# Nanobody variants against glycerol-3-phosphate cytidylyltransferase

Target, glycerol-3-phosphate cytidylyltransferase: MKIGVYPMVADILHTVHVIAIEEAKKQCDYLIVALHCCPNYKNPVQTIYERYMQLRAIKYVDEVIPYENINDVENMLRSLCFDIYFLGEDYKDKDWECRDVVVGLGKEIVYLSRQHIYSSTNLKKRIVSHQVGE

Starting nanobody (both chains are numbered sequentially): EVQLVESGGGLVQPGGSLRLSCAASGGTISNSRMGWFRQAPGKEREFVAAIMVIGDRTAYADSVKGRFTISADNSKNTAYLQMNSLKPEDTAVYYCAKLRFLGKFDWGQGTLVTVSS

Predicted complex (target, then binder):
Amino acid sequence: MKIGVYPMVADILHTVHVIAIEEAKKQCDYLIVALHCCPNYKNPVQTIYERYMQLRAIKYVDEVIPYENINDVENMLRSLCFDIYFLGEDYKDKDWECRDVVVGLGKEIVYLSRQHIYSSTNLKKRIVSHQVGE
Amino acid sequence: EVQLVESGGGLVQPGGSLRLSCAASGGTISNSRMGWFRQAPGKEREFVAAIMVIGDRTAYADSVKGRFTISADNSKNTAYLQMNSLKPEDTAVYYCAKLRFLGKFDWGQGTLVTVSS
């Protein structure tokens, strides 16, 4: 059984998230979404509970595990018994969160293509434009 | 919150074997990730082994691979650590852990393992 881990914030879950999750699931047998509770670089609109409930409803997601901070995530990752770590392609040349832990564990790292025009930013713009236009 | 009680620690000679037990109460381990960590005097707590109970998947620190085996018995609500070919550097307090929400762990109180001639 090949176990994958995919960290994400998943604020306002929509099409781009589902496509990326499906692509990850094609490459493993059991997909864990590691849900970042309180990212330092973002201010999520939805609560952790709202984001958790949305993710667990996606048929490609086998488990959702929330985490709060970097200290917790290292021990959590060591305990997940995973084989493959997924990231968006944008992270390929960056020093992403937990990189040292994942590399030190010798796990496969897969960068998922980000080729979709429907981003959270564009969705927010569309919502605002719809309200004004009515 | 789950209560974890470790047992089976003691004094053992190098090359010997010891089996640690971690009995859980106040919750089941059947859908859990259980782990063992250890802390030697003057050192940071370090990862030893983990098991995904439902999938029977395990992970080990490099320093213990091939010598230690983690397992779980759902009917007894207990996790185990079989330690073989023990070395003096394995001397530590061993802690059982259960992964819970938000990446936190429930921790046991620890059991001392001393490997000495």
């Amino acid at each position: 059984m090949k176990i994958g881990v995919y960290p994400m914030v998943a604020d306002i879950l929509h099409t781009v998230h589902v496509i990326a999750i499906e692509e990850a699931k094609k490459q493993c047998d059991y997909l864990i979404v590691a849900l970042h509770c309180c990212p330092n670089y973002k201010n999520p609109v939805q609560t952790i509970y709202e984001r958790y409930m949305q993710l667990r409803a996606i048929k490609y997601v086998d488990e959702v595990i929330p985490y709060e901070n970097i200290n917790d995530v290292e021990n959590m990752l060591r305990s997940l018994c995973f084989d493959i770590y997924f990231l968006g392609e944008d992270y390929k040349d960056k020093d992403w969160e937990c990189r040292d832990v994942v590399v030190g564990l010798g796990k496969e790292i897969v960068y998922l293509s980000r080729q979709h025009i429907y981003s959270s930013t564009n969705l927010k713009k569309r919502i605002v434009s719809h309200q004004v236009g009515e | 919150e789950v209560q974890l009680v470790e047992s089976g620690g003691g004094l053992v000679q190098p090359g010997g074997s010891l089996r640690l037990s971690c009995a859980a109460s106040g919750g089941t381990i059947s859908n859990s990730r259980m782990g063992w960590f250890r802390q030697a005097p003057g050192k940071e707590r370090e990862f030893v082994a983990a098991i995904m109970v439902i999938g029977d998947r395990t992970a080990y620190a490099d320093s213990v691979k091939g010598r230690f085996t983690i397992s779980a018995d759902n009917s007894k609500n207990t996790a185990y650590l079989q330690m073989n070919s023990l070395k003096p550097e394995d001397t530590a307090v061993y802690y059982c852990a259960k992964l819970r929400f938000l990446g936190k762990f429930d921790w046991g109180q620890g059991t001392l393992v001393t490997v000495s001639s």

All structures and binding effects described here are computed predictions, not measurements.

## L102Y

How does L102Y, in the nanobody's CDR3, compare with the starting design, our first reference?

Prediction: The modelled interface is about as good, so the reference stands. Like leucine, tyrosine packs against target E68 and forms a backbone hydrogen bond with P66. Added packing on target C37 and P66 may offset the loss of a backbone bond to E68.

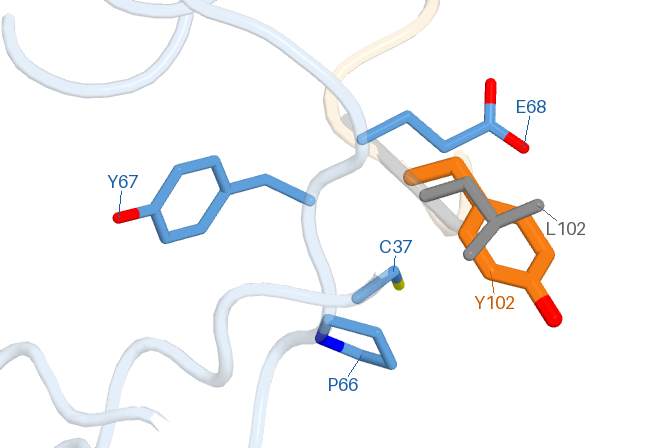
L102Y near target C37, P66 and E68, with the old side chain gray, the new one orange and target residues blue. Dashes in these pictures mark polar contacts in a single prediction; only those that persist from model to model count as bonds in the text.

## R33Y

What does R33Y do in CDR1?

Prediction: Predicted binding is stronger, and this variant becomes the reference. Arginine forms a salt bridge with target E63 and touches L80. Tyrosine hydrogen-bonds to E63 and packs against E63, I65 and L80, while binder M52 gains contact with target M1. A ring with a polar tip seems to suit this partly hydrophobic patch.

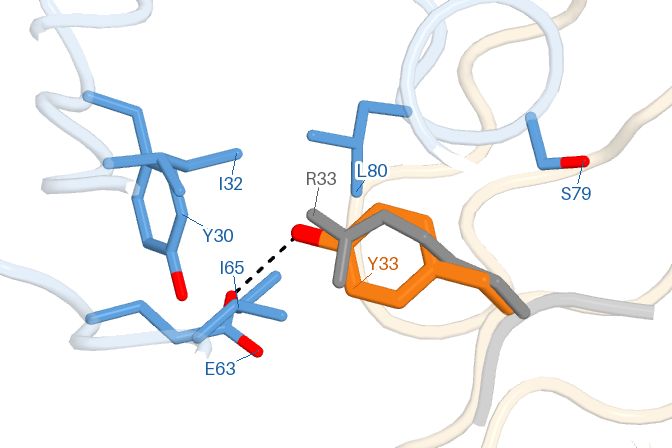
R33Y among target I32, E63, I65 and L80.

## L102N

How does the polar change L102N fare?

Prediction: The variant is expected to be a weaker binder and is dropped. Leucine's backbone bond to target P66 and packing on E68 give way to glancing contact with P66 and Y67. Binder Y33 also loses target I65. Asparagine may offer too little nonpolar surface to settle the loop.

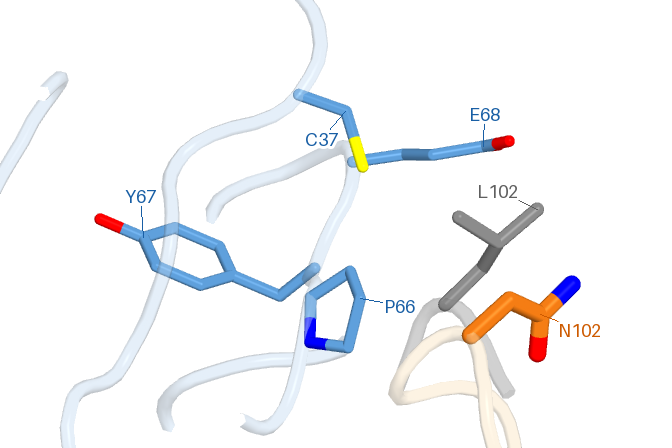
L102N beside target P66, Y67 and E68.

## Y33D, A50L and G103T

What follows from Y33D, A50L and G103T, one change in each CDR?

Prediction: The modelled interface deteriorates sharply, and no reliable pose emerges. Aspartate puts a negative charge near target E63, leucine adds bulk where alanine meets target S79, and threonine replaces a glycine whose backbone bonds to target P66. Any of these could be responsible, and none is kept.

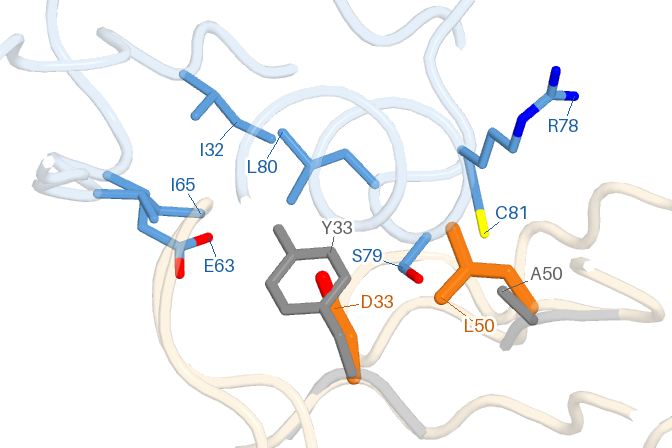
Y33D and A50L laid onto the reference's pose, near target E63, I65, S79 and L80.

## L99H

What is the effect of L99H in CDR3?

Prediction: Predicted binding is far weaker, so leucine stays. It packs against target M76, whereas the histidine variant cannot be placed with confidence. A rigid, polar ring probably fits this hydrophobic spot poorly.

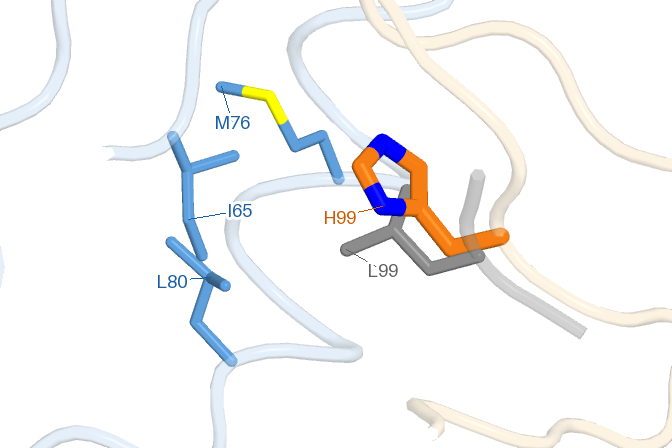
L99H near target I65, M76 and L80.

## Y33F, L102F and G103T

How do Y33F, L102F and G103T fare together?

Prediction: This is expected to be a much weaker binder, with no dependable pose, and it is set aside. Phenylalanine 33 lacks the hydroxyl that bonds to target E63, while the other changes alter both residues that pair with the backbone of target P66. Threonine might restrict a conformation that glycine allows, but its effect is not isolated.

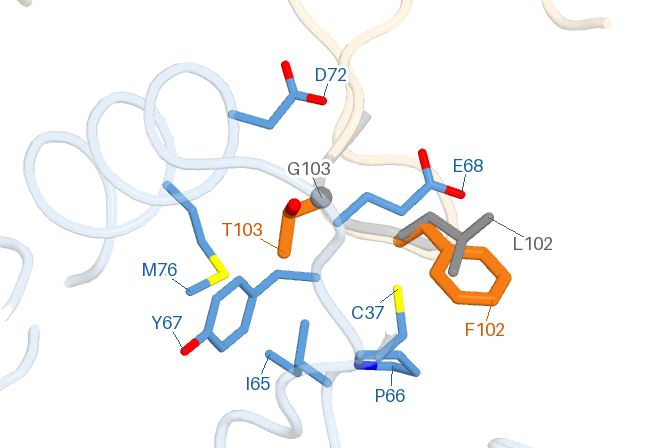
L102F and G103T beside target P66, Y67 and E68.

## Y33E, A50K and L102D

What happens with the charged changes Y33E, A50K and L102D?

Prediction: The modelled interface deteriorates greatly, leaving the pose uncertain and the reference unchanged. The new acids could repel target E63 and E68, and lysine is long for alanine's place against target S79. Their separate effects are unknown.

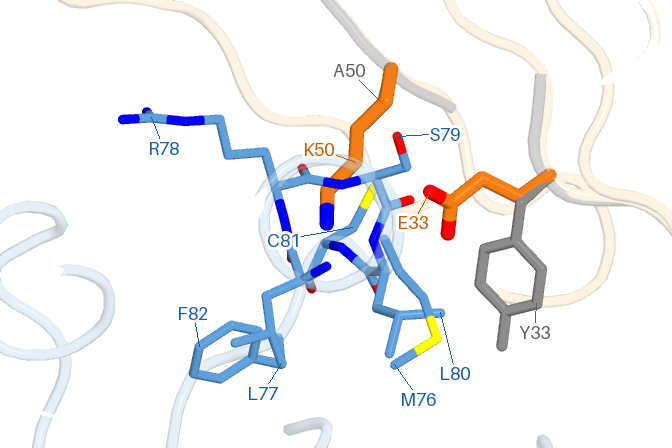
Y33E and A50K laid onto the reference's pose, near target M76, S79, L80 and C81.

## L99F

How does the hydrophobic change L99F compare?

Prediction: Predicted binding is much weaker, and leucine is retained. Its contact with target M76 gives way to a model without a trustworthy pose. Since histidine fares similarly, ring size or shape is a likelier obstacle than polarity alone.

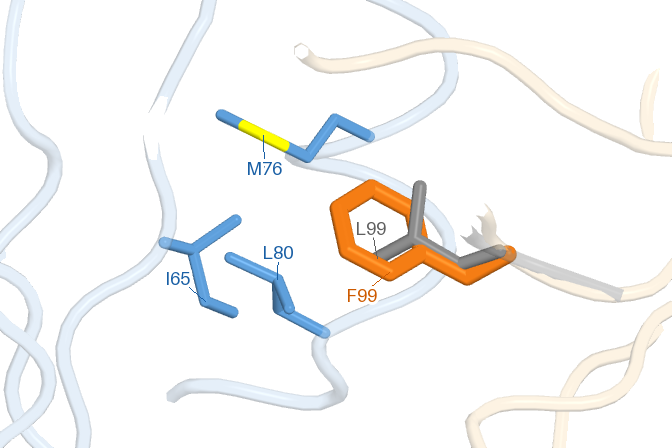
L99F near target I65, M76 and L80.

## Y33I, R57H and F105D

What do Y33I, R57H in CDR2 and F105D in CDR3 do together?

Prediction: The variant is expected to bind far more weakly and is discarded, having no credible pose. Isoleucine cannot hydrogen-bond to target E63, histidine is unlikely to keep arginine's salt bridge with target D83, and aspartate removes a ring lying on target N75, M76 and S79. All three may contribute.

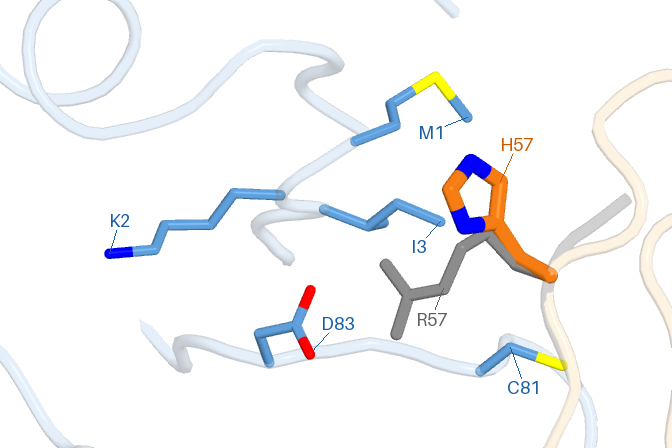
R57H laid onto the reference's pose, near target M1, I3, C81 and D83.

## I54R and R57K

What is the result of I54R and R57K in CDR2?

Prediction: The modelled interface improves, making this the reference. Isoleucine 54 has no consistent contact, but arginine hydrogen-bonds to target Y30 and forms a salt bridge with E63. Lysine 57 preserves arginine's bond to the target M1 backbone, packing on I3 and salt bridge with D83. The new contacts point to R54, though neither change is tested alone.

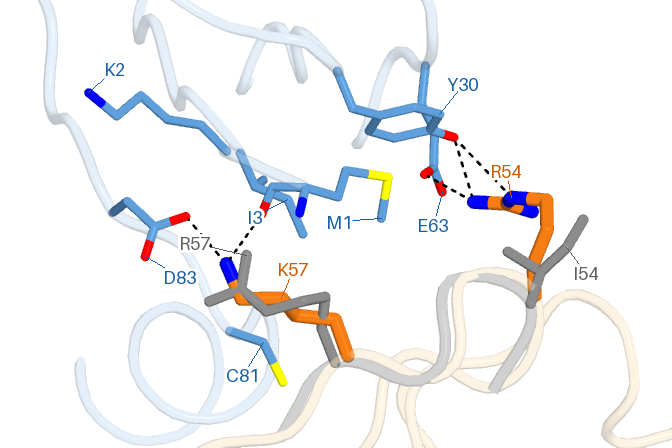
I54R and R57K near target M1, I3, Y30, E63 and D83.

## M52H, L102R and F105T

How does combining M52H in CDR2 with L102R and F105T turn out?

Prediction: Predicted binding is far weaker, with no convincing pose, so the reference holds. The original side chains pack on target M1 and Y30 (position 52), E68 (102), and N75, M76 and S79 (105). Making all three polar plausibly sacrifices too much packing.

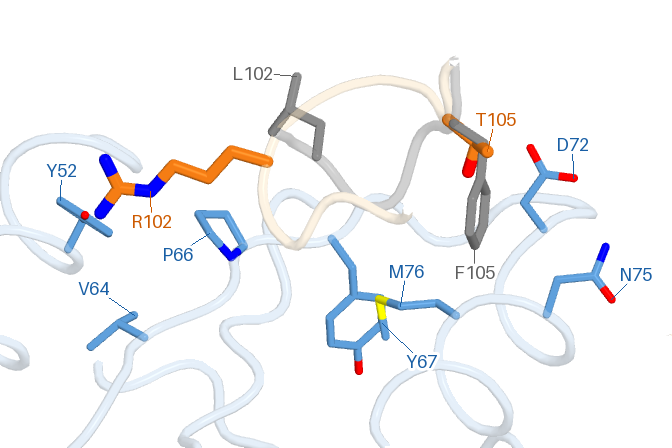
L102R and F105T laid onto the reference's pose, near target P66, Y67, N75 and M76.

## S32A, M52F and G55F

What comes of S32A in CDR1 with M52F and G55F in CDR2?

Prediction: The variant is expected to be a stronger binder and becomes the reference. Position 52 moves from target M1 and Y30 to I3 and Y30. F55 packs on M1 and Y30, where glycine only grazes M1, and binder F101 gains contact with target Y52. Position 32 makes no lasting contact either way. The rings probably cover this hydrophobic patch more fully, but the gain belongs to the set.

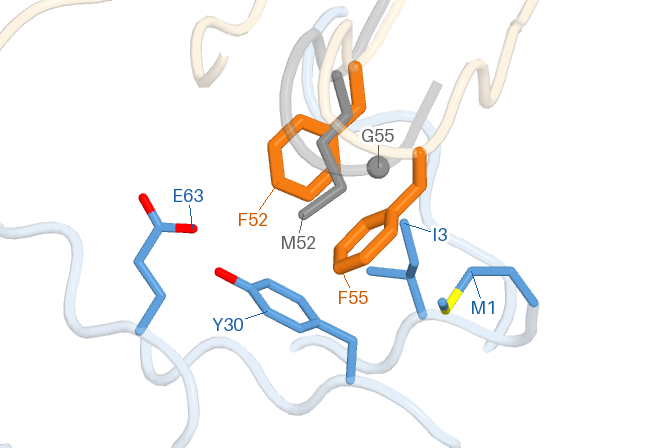
M52F and G55F near target M1, I3, Y30 and E63.

## F105W

What does enlarging the ring with F105W do?

Prediction: The modelled interface deteriorates, so phenylalanine stays. Of its target partners N75, M76 and S79, tryptophan keeps only S79. Binder L102 also loses its packing on target E68, and binder K104 its salt bridge with target D72, suggesting that the larger ring displaces CDR3.

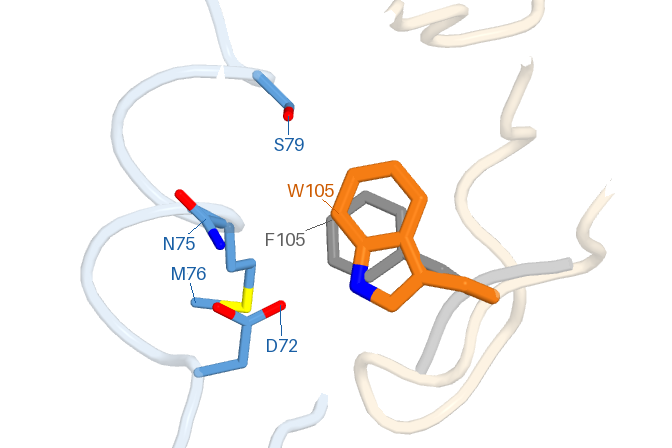
F105W beside target D72, N75, M76 and S79.

## L102F

How does L102F fare alone?

Prediction: Predicted binding is essentially unchanged, and the reference keeps leucine. Phenylalanine preserves the backbone bond to target P66 and packing on P66 and E68, adding C37 without evident benefit. This tolerance suggests that Y33F or G103T, rather than L102F, accounts for the earlier triple's decline.

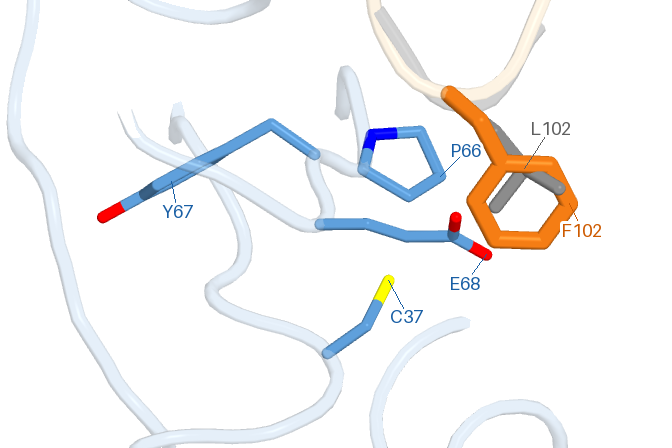
L102F near target C37, P66 and E68.

## A59L

What is the effect of A59L in CDR2?

Prediction: A much weaker binder is expected, so alanine remains. Its methyl group rests against target C81, while the leucine variant has no reliable pose. There is probably too little room for a larger side chain.

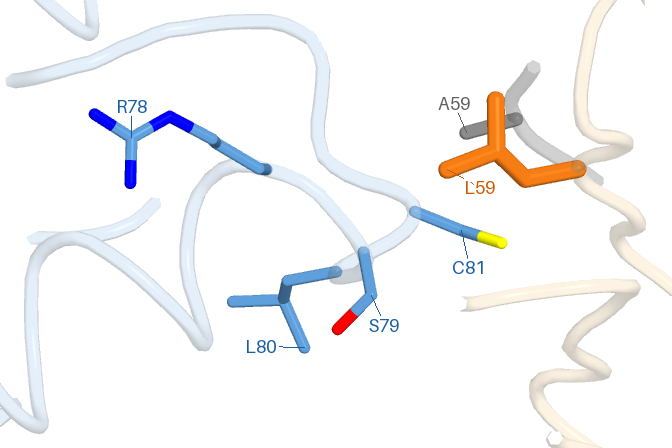
A59L beside target R78, S79, L80 and C81.

## Y33F, A50I and F105L

How do the hydrophobic changes Y33F, A50I and F105L compare?

Prediction: The modelled interface deteriorates severely, the pose is uncertain, and none is adopted. The variant removes the hydroxyl that bonds to target E63, may crowd target S79, and shrinks the side chain covering target N75 and M76. No single cause can be assigned.

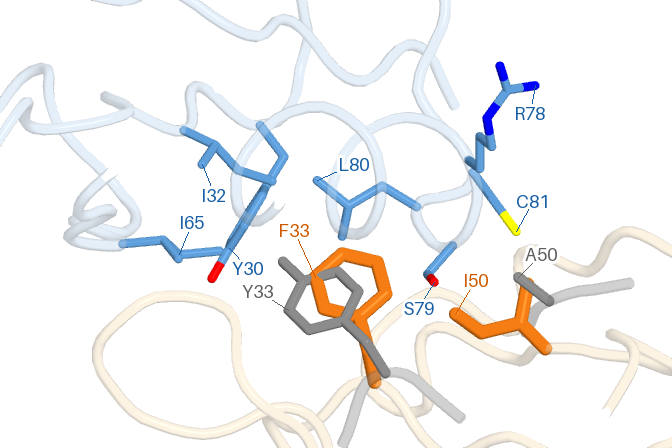
Y33F and A50I near target I32, I65, S79 and L80.

## F105S

What does shrinking the side chain with F105S do?

Prediction: Predicted binding is weaker, and the reference stands. Serine keeps none of the ring's contacts with target N75, M76 and S79. Elsewhere, binder F52 and F101 gain contacts while Y33, K57 and L99 lose some. With tryptophan also disfavored, phenylalanine seems the closest fit of the three.

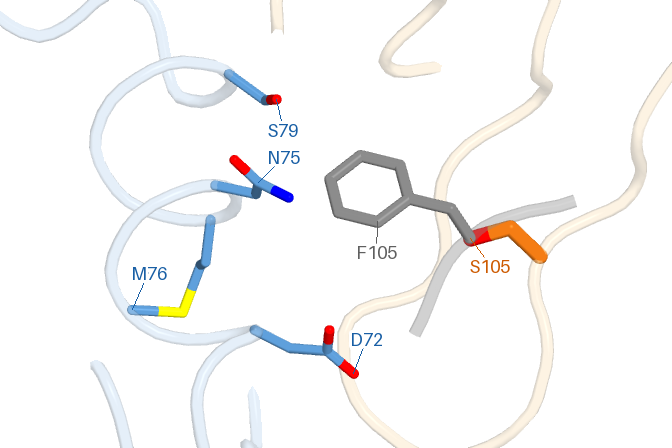
F105S beside target D72, N75, M76 and S79.

## The resulting design and what the target wants

The best design carries S32A, R33Y, M52F, I54R, G55F and R57K. Its modelled interface is confident, and its predicted binding is far stronger than the starting design's.

Final nanobody: EVQLVESGGGLVQPGGSLRLSCAASGGTISNAYMGWFRQAPGKEREFVAAIFVRFDKTAYADSVKGRFTISADNSKNTAYLQMNSLKPEDTAVYYCAKLRFLGKFDWGQGTLVTVSS

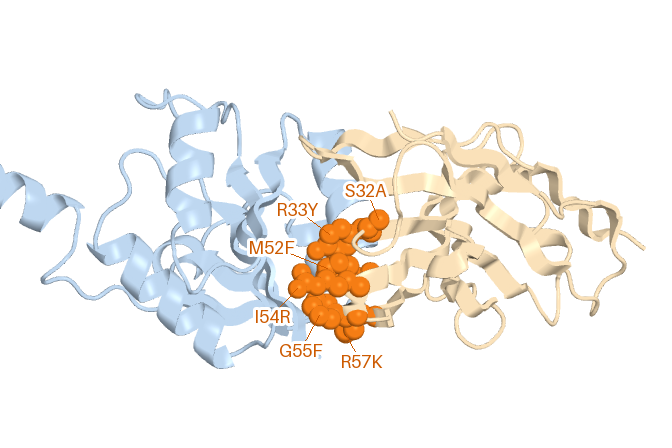
The whole final complex, with the target pale blue, the binder pale orange and side chains that differ from the start as orange spheres.

The predictions favor tyrosine at binder position 33, bonding to target E63 and covering I32, I65 and L80. In CDR2 they favor, as a group, phenylalanines at 52 and 55 over target M1, I3 and Y30, along with a positive side chain at 57 for target D83. R54 arrives with an improvement, but its contacts are not evident in the final model.

In CDR3 they favor leucine at 99 against target I65 and M76, and phenylalanine at 105 against N75, M76 and S79. Position 102 accepts leucine, phenylalanine or tyrosine, and joins G103 in backbone bonding to target P66. Binder F37, F47, F101 and K104 are never varied, but they contact target N75, R78, P66 and the acidic pair E68 and D72, respectively.

The predictions argue against rings at 99, extra bulk at 59, asparagine at 102, and tryptophan or serine at 105. Enlarging A50, replacing G103 or substituting Y33 also looks risky, though that evidence comes only from combined changes.